# Fitting a minibinder to a BRCT domain of DNA ligase 4

How can one small protein suit a surface where oily side chains, a run of acids and scattered positive charges lie close together? Covering hydrocarbon releases water, but any polar group covered along with it needs a new partner. The BRCT domain of DNA ligase 4 from Yarrowia lipolytica poses this problem to an 89-residue minibinder. All structures and all effects on binding here are computed, not measured.

Target sequence: RPTSVFKATSFAVLSDMSSPRYMSKAAVENLIKKHGGTVFQTVEGPHTIPVADTRTIKVQALTKRVHGVDVIRPNWLLDCINEEKLVALEPRNL

Starting binder: MSDTDPVPYRRRDLSPDTIEIIIDDASARDAVRRRLRRARAEARAAGDPDGLFYFLIEPLESGRGIRVTFWFAPEKAAQVVAVIERLSQ

Computed backbone of the complex, before any changes:
Amino acid sequence: RPTSVFKATSFAVLSDMSSPRYMSKAAVENLIKKHGGTVFQTVEGPHTIPVADTRTIKVQALTKRVHGVDVIRPNWLLDCINEEKLVALEPRNL
Amino acid sequence: MSDTDPVPYRRRDLSPDTIEIIIDDASARDAVRRRLRRARAEARAAGDPDGLFYFLIEPLESGRGIRVTFWFAPEKAAQVVAVIERLSQ
């Protein structure tokens, strides 16, 4: 019944979700896995999508290391789940 | 199930930004999903980039129904409730 919308997609969750409501980092990771995604604790390479709502130490370290990296807000995950496909990134997801 | 069929539900307001509904009919999943996607698309077209709310649909542990959880900015609660109430017509 859960979709596999994140099949073949890898994520690193670098903060709790604060919007649209609070979910812990672990809960966000479980949501990703429930929908077919793979979760790493760090950005493993260009194929790992960094996800965060706040500027944690991990986010700060990533943005120093990779100039111009897009850190995706967790609301994008909800958009994808709601649409049952990977949707185009919009400014509200960044 | 038709997108226009009434969908009875039980509602629980979990917090100012979260509502849960329970629908005791697992077959309603796809029709409910389509109606909620449509409501979100209409809100985006009307100028709300977040689509009014986000939702997740999960099977009940019993397997005989679904739980739909809505998340929204508290000031949008009346609009979200209107969408929910239209499910039952």
């Amino acid at each position: 019944r859960p979709t596999s919308v994140f099949k073949a997609t890898s994520f690193a969750v670098l903060s709790d979700m604060s919007s649209p409501r609070y979910m812990s980092k672990a809960a966000v990771e479980n949501l990703i896995k429930k929908h077919g995604g793979t979760v790493f604790q760090t950005v493993e390479g260009p194929h790992t999508i960094p996800v965060a709502d706040t500027r944690t130490i991990k986010v700060q370290a990533l943005t120093k290391r990779v100039h111009g990296v897009d850190v995706i807000r967790p609301n994008w995950l909800l958009d994808c789940i709601n649409e049952e496909k990977l949707v185009a990134l919009e400014p509200r997801n960044l | 199930m038709s997108d226009t069929d009434p969908v009875p539900y039980r509602r629980r307001d979990l917090s100012p930004d979260t509502i849960e509904i329970i629908i005791d009919d697992a077959s309603a999943r796809d029709a409910v999903r389509r109606r909620l996607r449509r409501a979100r698309a209409e809100a985006r077209a009307a100028g709300d980039p977040d689509g009014l709310f986000y939702f997740l649909i999960e099977p009940l542990e019993s397997g005989r129904g679904i739980r739909v959880t809505f998340w929204f900015a508290p000031e949008k609660a009346a609009q979200v409730v209107a969408v929910i109430e239209r499910l039952s017509q």

At the start, arginines on the binder's first helix face target Asp79, Glu83 and Glu84, while its third strand runs past target Leu78, Ile81 and Asn82. Each trial mutates the template, meaning the best design so far, and is compared with it. Residues belong to the binder unless marked as the target's.

## The sheet and the arginine helix

Problem 1: What does R33S/F55N/I57G/W71T do, shrinking side chains on the first helix and the third and fourth strands?

Solution: The modelled interaction gets weaker. In the template, Arg33 forms a salt bridge with target Glu84, Phe55 rests against target Asn82, Trp71 covers target Pro20 and Arg21, and Ile57 has no lasting partner. The variant cannot be placed reliably, and no one mutation can be blamed.

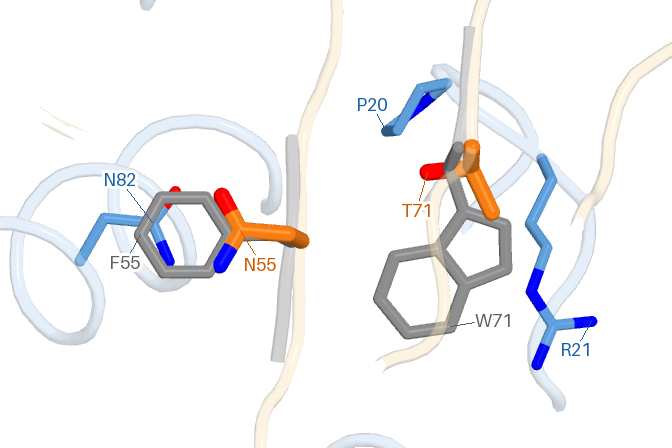
F55N and W71T are overlaid on the template's pose near target Pro20, Arg21 and Asn82, with old side chains gray, new ones orange and target residues blue. The close-ups each come from a single predicted structure, whose polar contacts are dashed; the description keeps to bonds found in a majority of the models.

Problem 2: How does F55E, an acid on the third strand, fare alone?

Solution: The calculation disfavors it and finds no dependable pose. Phe55 both packs against target Asn82 and hydrogen-bonds to it through the main chain. Glutamate has the same backbone atoms, so the likely cost lies in exchanging a flat, nonpolar ring for a charge that prefers water.

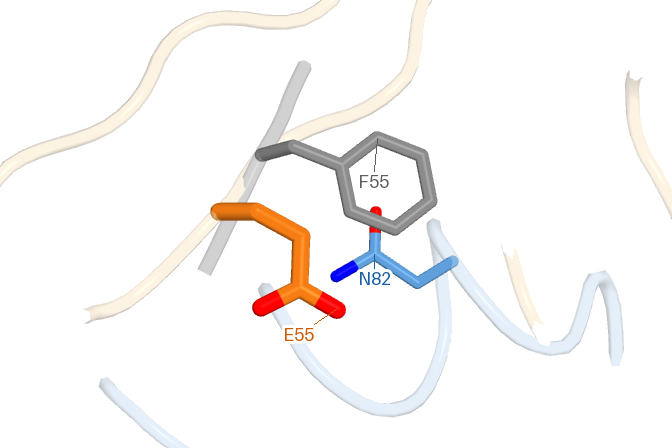
F55E is shown beside target Asn82.

Problem 3: What follows from R40N/R44K/P49W/L56M, spread over the first helix, a loop and the third strand?

Solution: Predicted binding weakens. The template's Arg40 pairs with target Asp79, Arg44 sits near target Arg92, and the Pro49 backbone bonds to that same arginine. Leu56 nestles among target Leu31, Leu78 and Ile81. Losing an ion pair or disturbing this oily cluster could matter, but the variant's placement is too uncertain to tell.

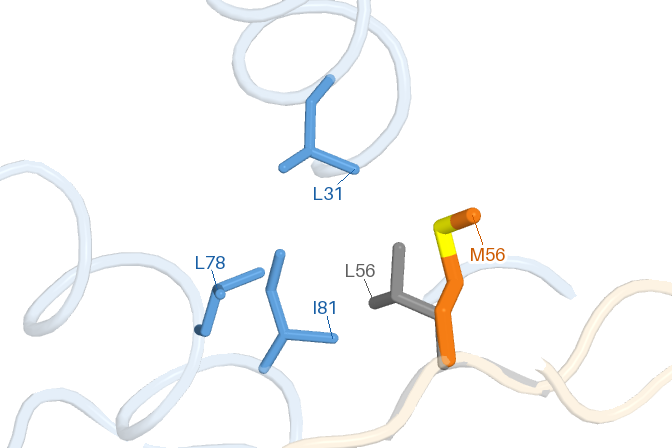
L56M is overlaid on the template's pose among target Leu31, Leu78 and Ile81.

Problem 4: What happens when W71F puts a smaller aromatic ring on the fourth strand?

Solution: The modelled interaction gets much stronger, and this variant becomes the template. Phe71 keeps tryptophan's contacts with target Pro20 and Arg21 and also reaches target Leu78. Arg37 gains hydrogen bonds to the backbone of target Asn82 and Glu83, and Arg44 leaves the like charge of target Arg92, although Arg29 loses its salt bridge. The smaller ring may let the surfaces settle together more closely.

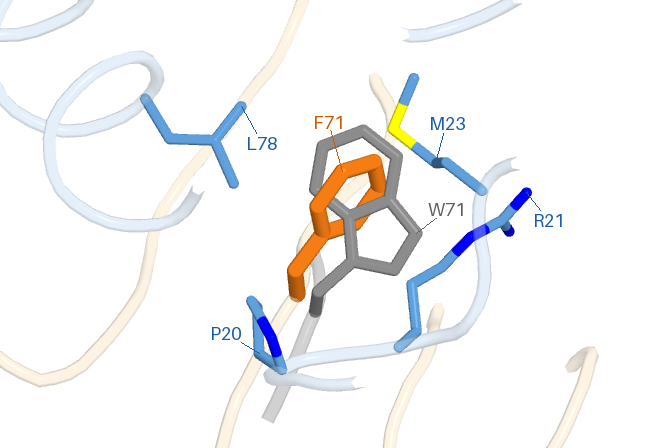
W71F is shown with target Pro20, Arg21, Met23 and Leu78.

## The second strand and the central face

Problem 5: T18V swaps a hydroxyl for a methyl group on the second strand. What is the effect?

Solution: It is strongly disfavored by the calculation. Valine lies against target Arg21 as threonine does, while Arg37 loses its bond to the backbone of target Glu83 and Pro49 loses its packing with target Arg92. These modest differences do not readily explain so large an effect.

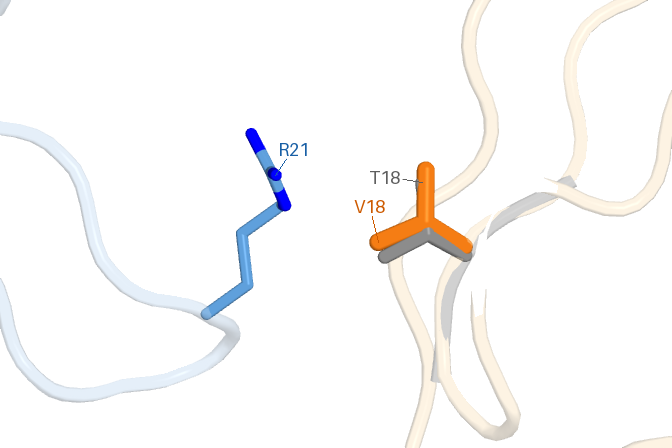
T18V is shown next to target Arg21.

Problem 6: How does T18V/R37Q/R64N/F71W compare, with two arginines neutralized and tryptophan restored?

Solution: Computed binding is far weaker, with no trustworthy pose. Glutamine cannot reproduce the salt bridge from Arg37 to target Glu84, whereas loop residue Arg64 has no stable contact to lose. Val18 and Trp71 have each fared poorly in single comparisons, so the lost charges need not be responsible.

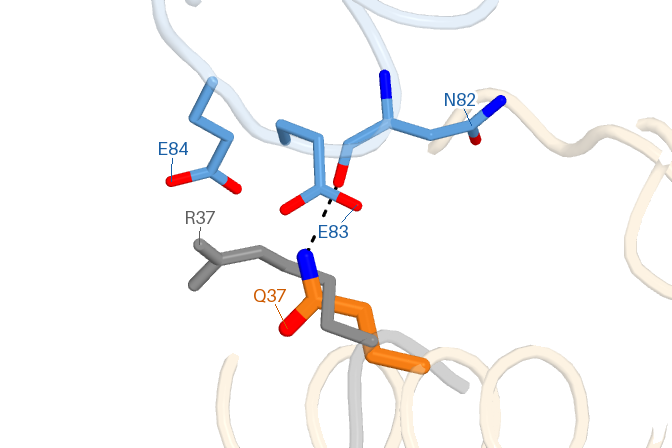
R37Q is shown with target Asn82, Glu83 and Glu84.

Problem 7: What comes of F53Y, which adds a hydroxyl in the loop before the third strand?

Solution: The modelled interaction weakens. Phe53 only grazes target Asn82, and Tyr53 holds no lasting contact. The binder shifts: Arg29 gains a salt bridge to target Glu84, but Arg33 loses its own, and Arg37 gives up its bonds to the target backbone. The cost seems indirect.

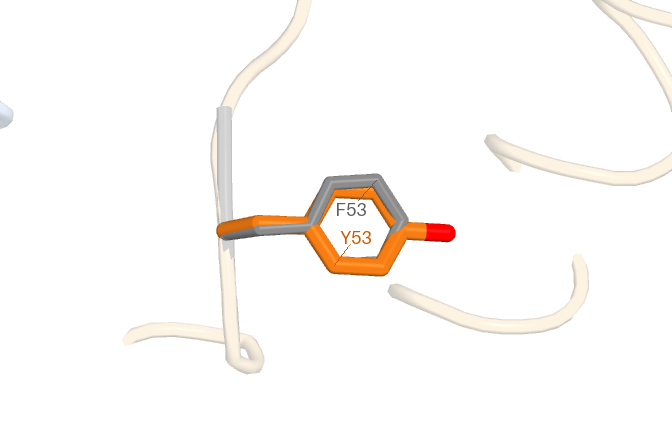
F53Y is shown with the old binder overlaid on the new pose.

Problem 8: Where does R37H/Y54W/F55N/I57W lead, altering the first helix and the third strand?

Solution: The calculation disfavors it heavily. It replaces Arg37 at the acidic patch, Phe55 beside target Asn82, and Tyr54, which lies against target Pro20, Leu78 and Asp79. Ile57 has no steady partner. No convincing pose emerges, so lost contacts cannot be separated from possible crowding by the tryptophans.

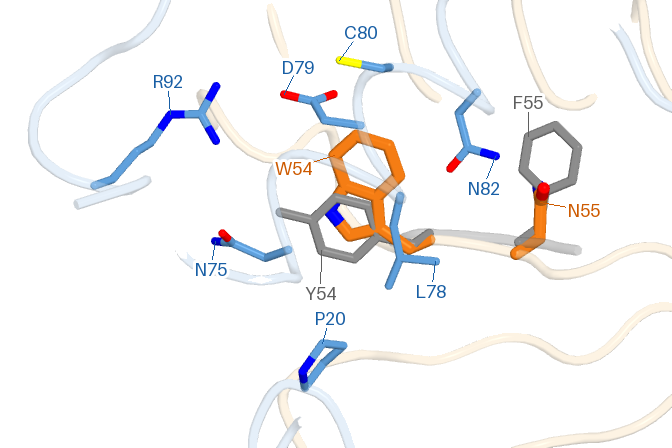
Y54W and F55N are overlaid on the template's pose near target Pro20, Leu78, Asp79 and Asn82.

Problem 9: What about T18V/Y54E/P59V/Q79R, on the second and third strands and the second helix?

Solution: The modelled interaction gets stronger, and all four mutations enter the template. In a shifted pose, Glu54 trades tyrosine's packing for a salt bridge with target Arg92 and a hydrogen bond to target Asn75, despite the nearby negative charge of target Asp79. Val59 packs against target Arg1 and bonds to it backbone to backbone, perhaps because it has the amide hydrogen that proline lacks.

Val18 now just brushes target Arg21, and Arg79, like the glutamine before it, has no stable contact. Positions 54 and 59 are plausible contributors, but neither is isolated. A mutation disfavored alone, T18V, can thus travel within a favored set.

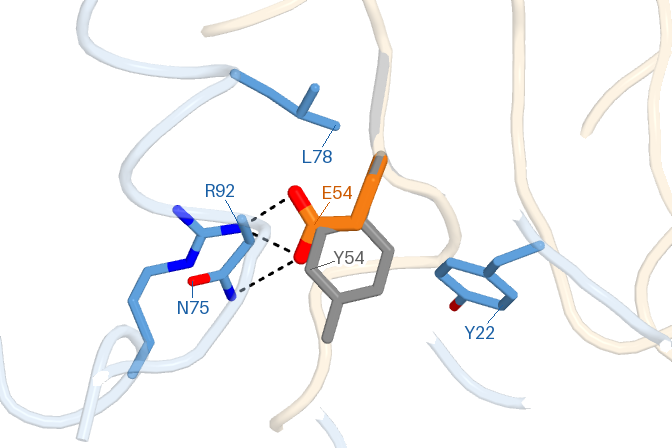
Y54E is shown near target Tyr22, Asn75, Leu78 and Arg92, with the old binder overlaid on the new pose.

## Around the target's N-terminus

Problem 10: How does L60E, in the loop after the third strand, affect the new template?

Solution: Predicted binding falls sharply. Leu60 makes only glancing contact with target Arg1, and Glu60 forms no lasting pair with it. The binder moves, and Arg29 loses its bond to target Ile81 and its packing on target Glu84. A nearby opposite charge does not guarantee a salt bridge.

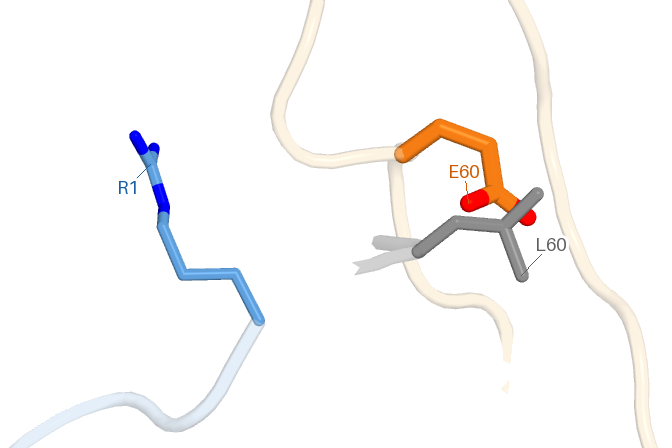
L60E is shown near target Arg1.

Problem 11: What results when R33L/R37E/E58L/E61Y changes charges on the first helix, the third strand and the following loop?

Solution: The modelled interaction becomes much weaker, and its geometry is uncertain. In the template, Arg33 and Arg37 pair with target Glu83, Glu58 pairs with target Lys34, and the Glu61 backbone bonds to target Arg1. The replacements cannot make those salt bridges, and Glu37 probably repels the acidic patch.

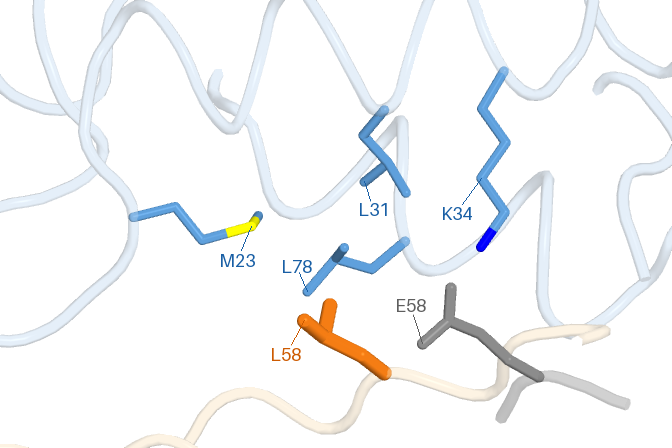
E58L is overlaid on the template's pose near target Met23, Leu31, Lys34 and Leu78.

Problem 12: How does R33W/E58L/V59A/P74Q fare, touching both helices and the third strand?

Solution: This set is strongly disfavored by the calculation. It removes charged partners of target Glu83 and Lys34 and trims the side chain lying on target Arg1; Pro74 has no regular target contact. Lost ion pairs are a reasonable suspect, though there is no reliable pose to check.

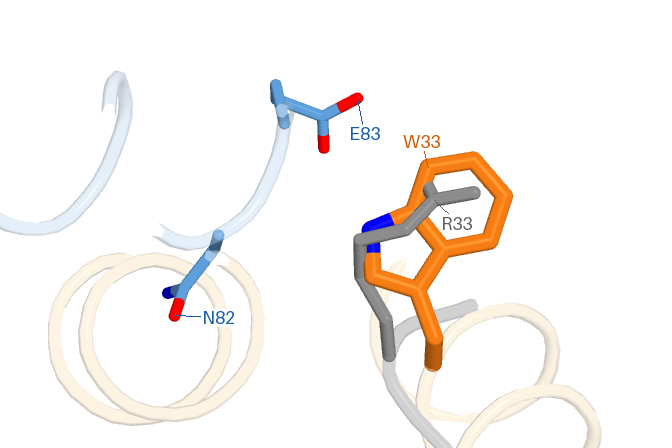
R33W is overlaid on the template's pose beside target Asn82 and Glu83.

Problem 13: What does V59Q do, placing a longer, polar side chain on the third strand?

Solution: Predicted binding is essentially unchanged, and the template keeps valine. Gln59 preserves both the packing and the main-chain hydrogen bond with target Arg1. This suggests that the backbone matters more here than the side chain's polarity.

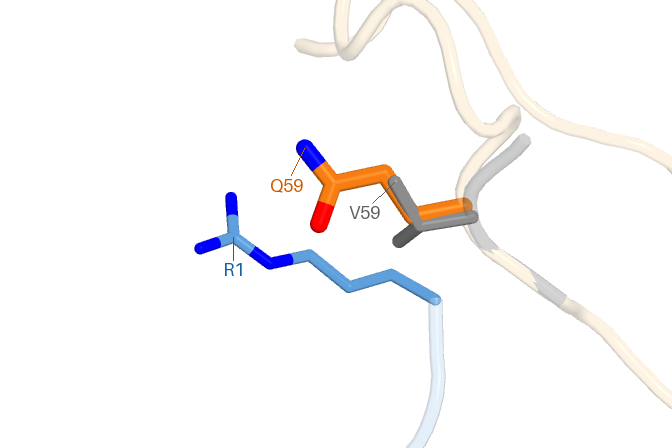
V59Q is shown beside target Arg1.

## The third strand and its charged neighbors

Problem 14: What is the effect of F55S, a small polar residue on the third strand?

Solution: The modelled interaction gets far weaker, and the binder finds no well-defined position. Serine could in principle keep the backbone bond to target Asn82, but it offers little of phenylalanine's packing surface. The ring may also support the binder's own fold.

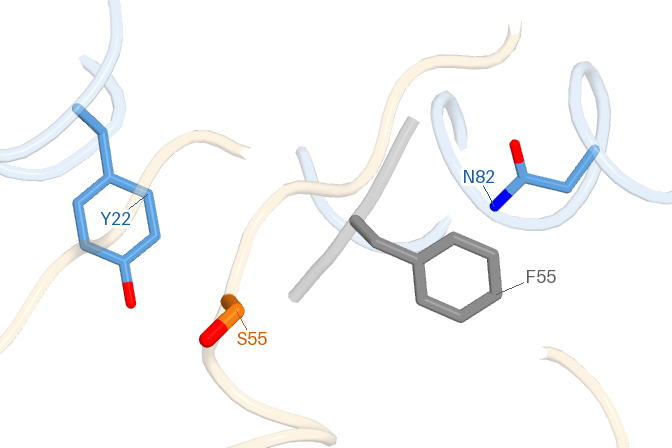
F55S is overlaid on the template's pose near target Tyr22 and Asn82.

Problem 15: What happens with R29M/R37E/E54W/G63A, across the first helix, the third strand and a loop?

Solution: The calculation disfavors it by a wide margin. Arg29, Arg37 and Glu54 form salt bridges with target Glu84, Glu83 and Arg92 respectively, while Gly63 skims target Arg1. Giving up that charge matching probably hurts, but the new pose is unresolved and individual effects are unknown.

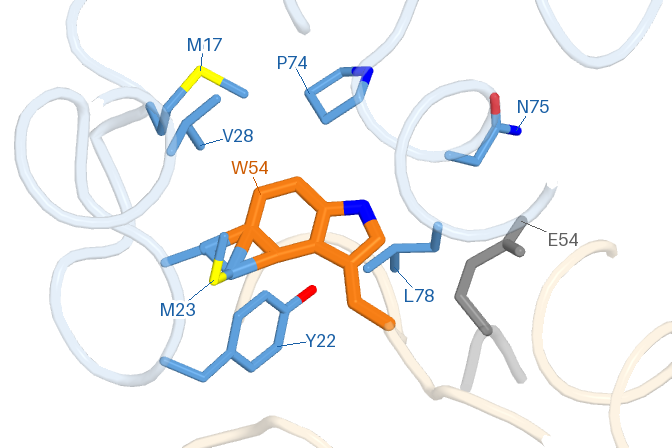
E54W is shown with target residues including Tyr22, Asn75 and Leu78.

Problem 16: How does R67E, a charge reversal on the fourth strand, turn out?

Solution: Computed binding drops steeply, leaving no credible pose. Arg67 sits near the like charge of target Lys34, so an acid might seem a natural fit. The contacts do not explain this result.

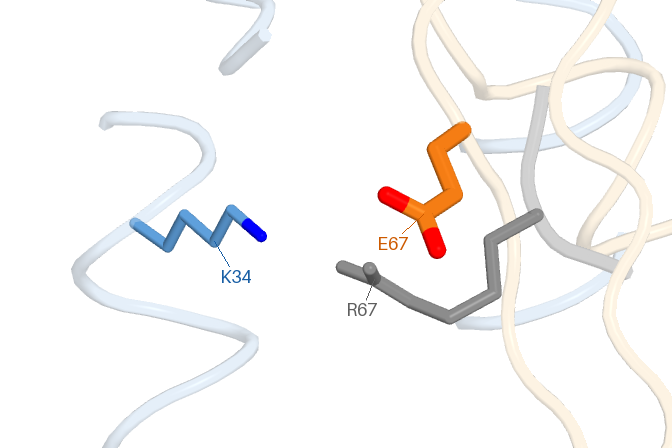
R67E is overlaid on the template's pose near target Lys34.

Problem 17: What follows when I57P places proline within the third strand?

Solution: The modelled interaction is much weaker. In this template the Ile57 backbone hydrogen-bonds to target Asn82, which Pro57 scarcely reaches. The pose shifts, and Arg29 loses its bonds to the backbone of target Ile81 and Asn82. Proline's missing amide hydrogen and rigid ring are likely causes.

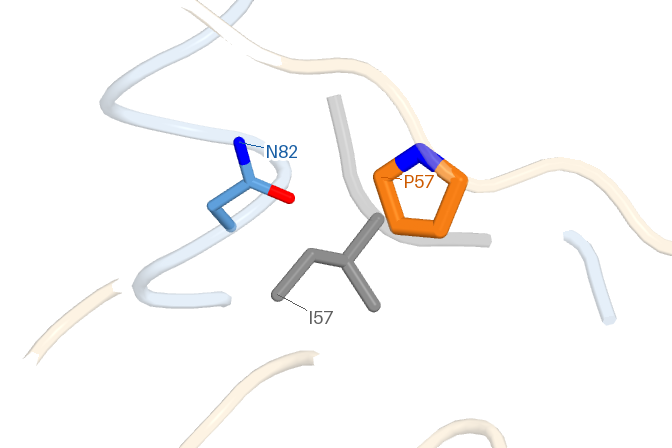
I57P is shown beside target Asn82.

Problem 18: How does F55L compare, exchanging an aromatic side chain for an aliphatic one?

Solution: The calculation disfavors it. Leu55 retains the backbone bond to target Asn82 but loses the packing. Leu60 gains a main-chain bond with target Arg1, while Arg29 loses its bond to target Ile81. Being hydrophobic appears insufficient at position 55, where the ring's shape probably counts too.

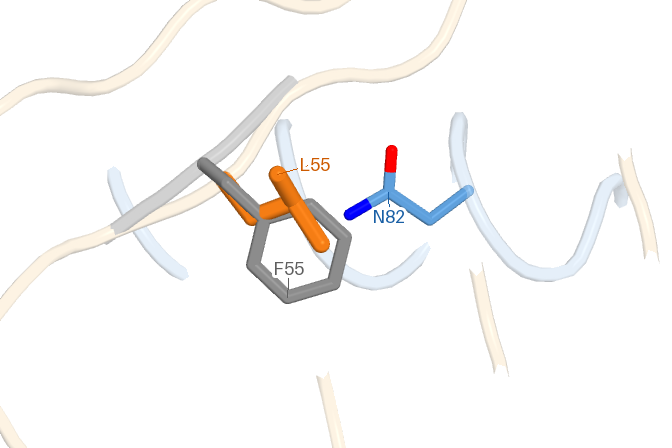
F55L is shown next to target Asn82.

## The whole interface

The best design comes from trial 9 and carries T18V/Y54E/P59V/W71F/Q79R. Its modelled interaction is much stronger than that of the starting binder, and its interface is predicted with confidence.

Final binder: MSDTDPVPYRRRDLSPDVIEIIIDDASARDAVRRRLRRARAEARAAGDPDGLFEFLIEVLESGRGIRVTFFFAPEKAARVVAVIERLSQ

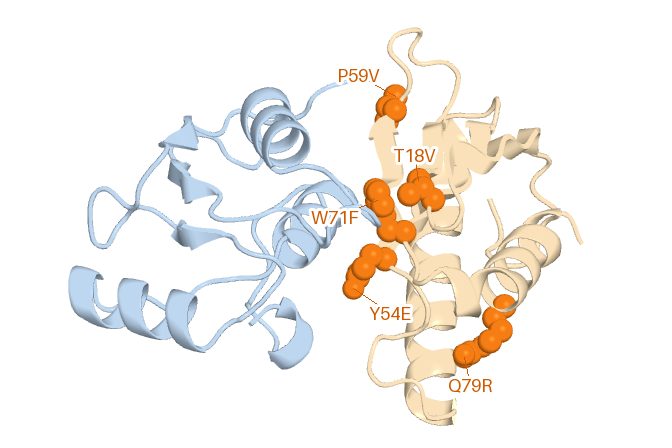
The final complex shows the target in pale blue and the binder in pale orange, with side chains that differ from the start as orange spheres.

The predictions favor a third strand with its backbone free to hydrogen-bond, reaching target Asn82 from positions 55 and 57 and target Arg1 from position 59, where valine and glutamine serve about equally. They prefer phenylalanine at 55 to every replacement tried, and phenylalanine to tryptophan at 71. Phe71 and Leu56 cover target Leu78, with Leu56 also meeting target Ile81.

Around this center, the favored design matches charges. Arg29, Arg33, Arg37 and Arg40 face the target's acids, while Glu54 and Glu58 pair with target Arg92 and Lys34. These positions change only in combinations, so their individual worth is less certain.

The calculations argue against proline at 57, polar residues at 55, tyrosine at 53, glutamate at 60 or 67, T18V on its own, and sets of mutations that strip arginines from the helix facing the acidic patch.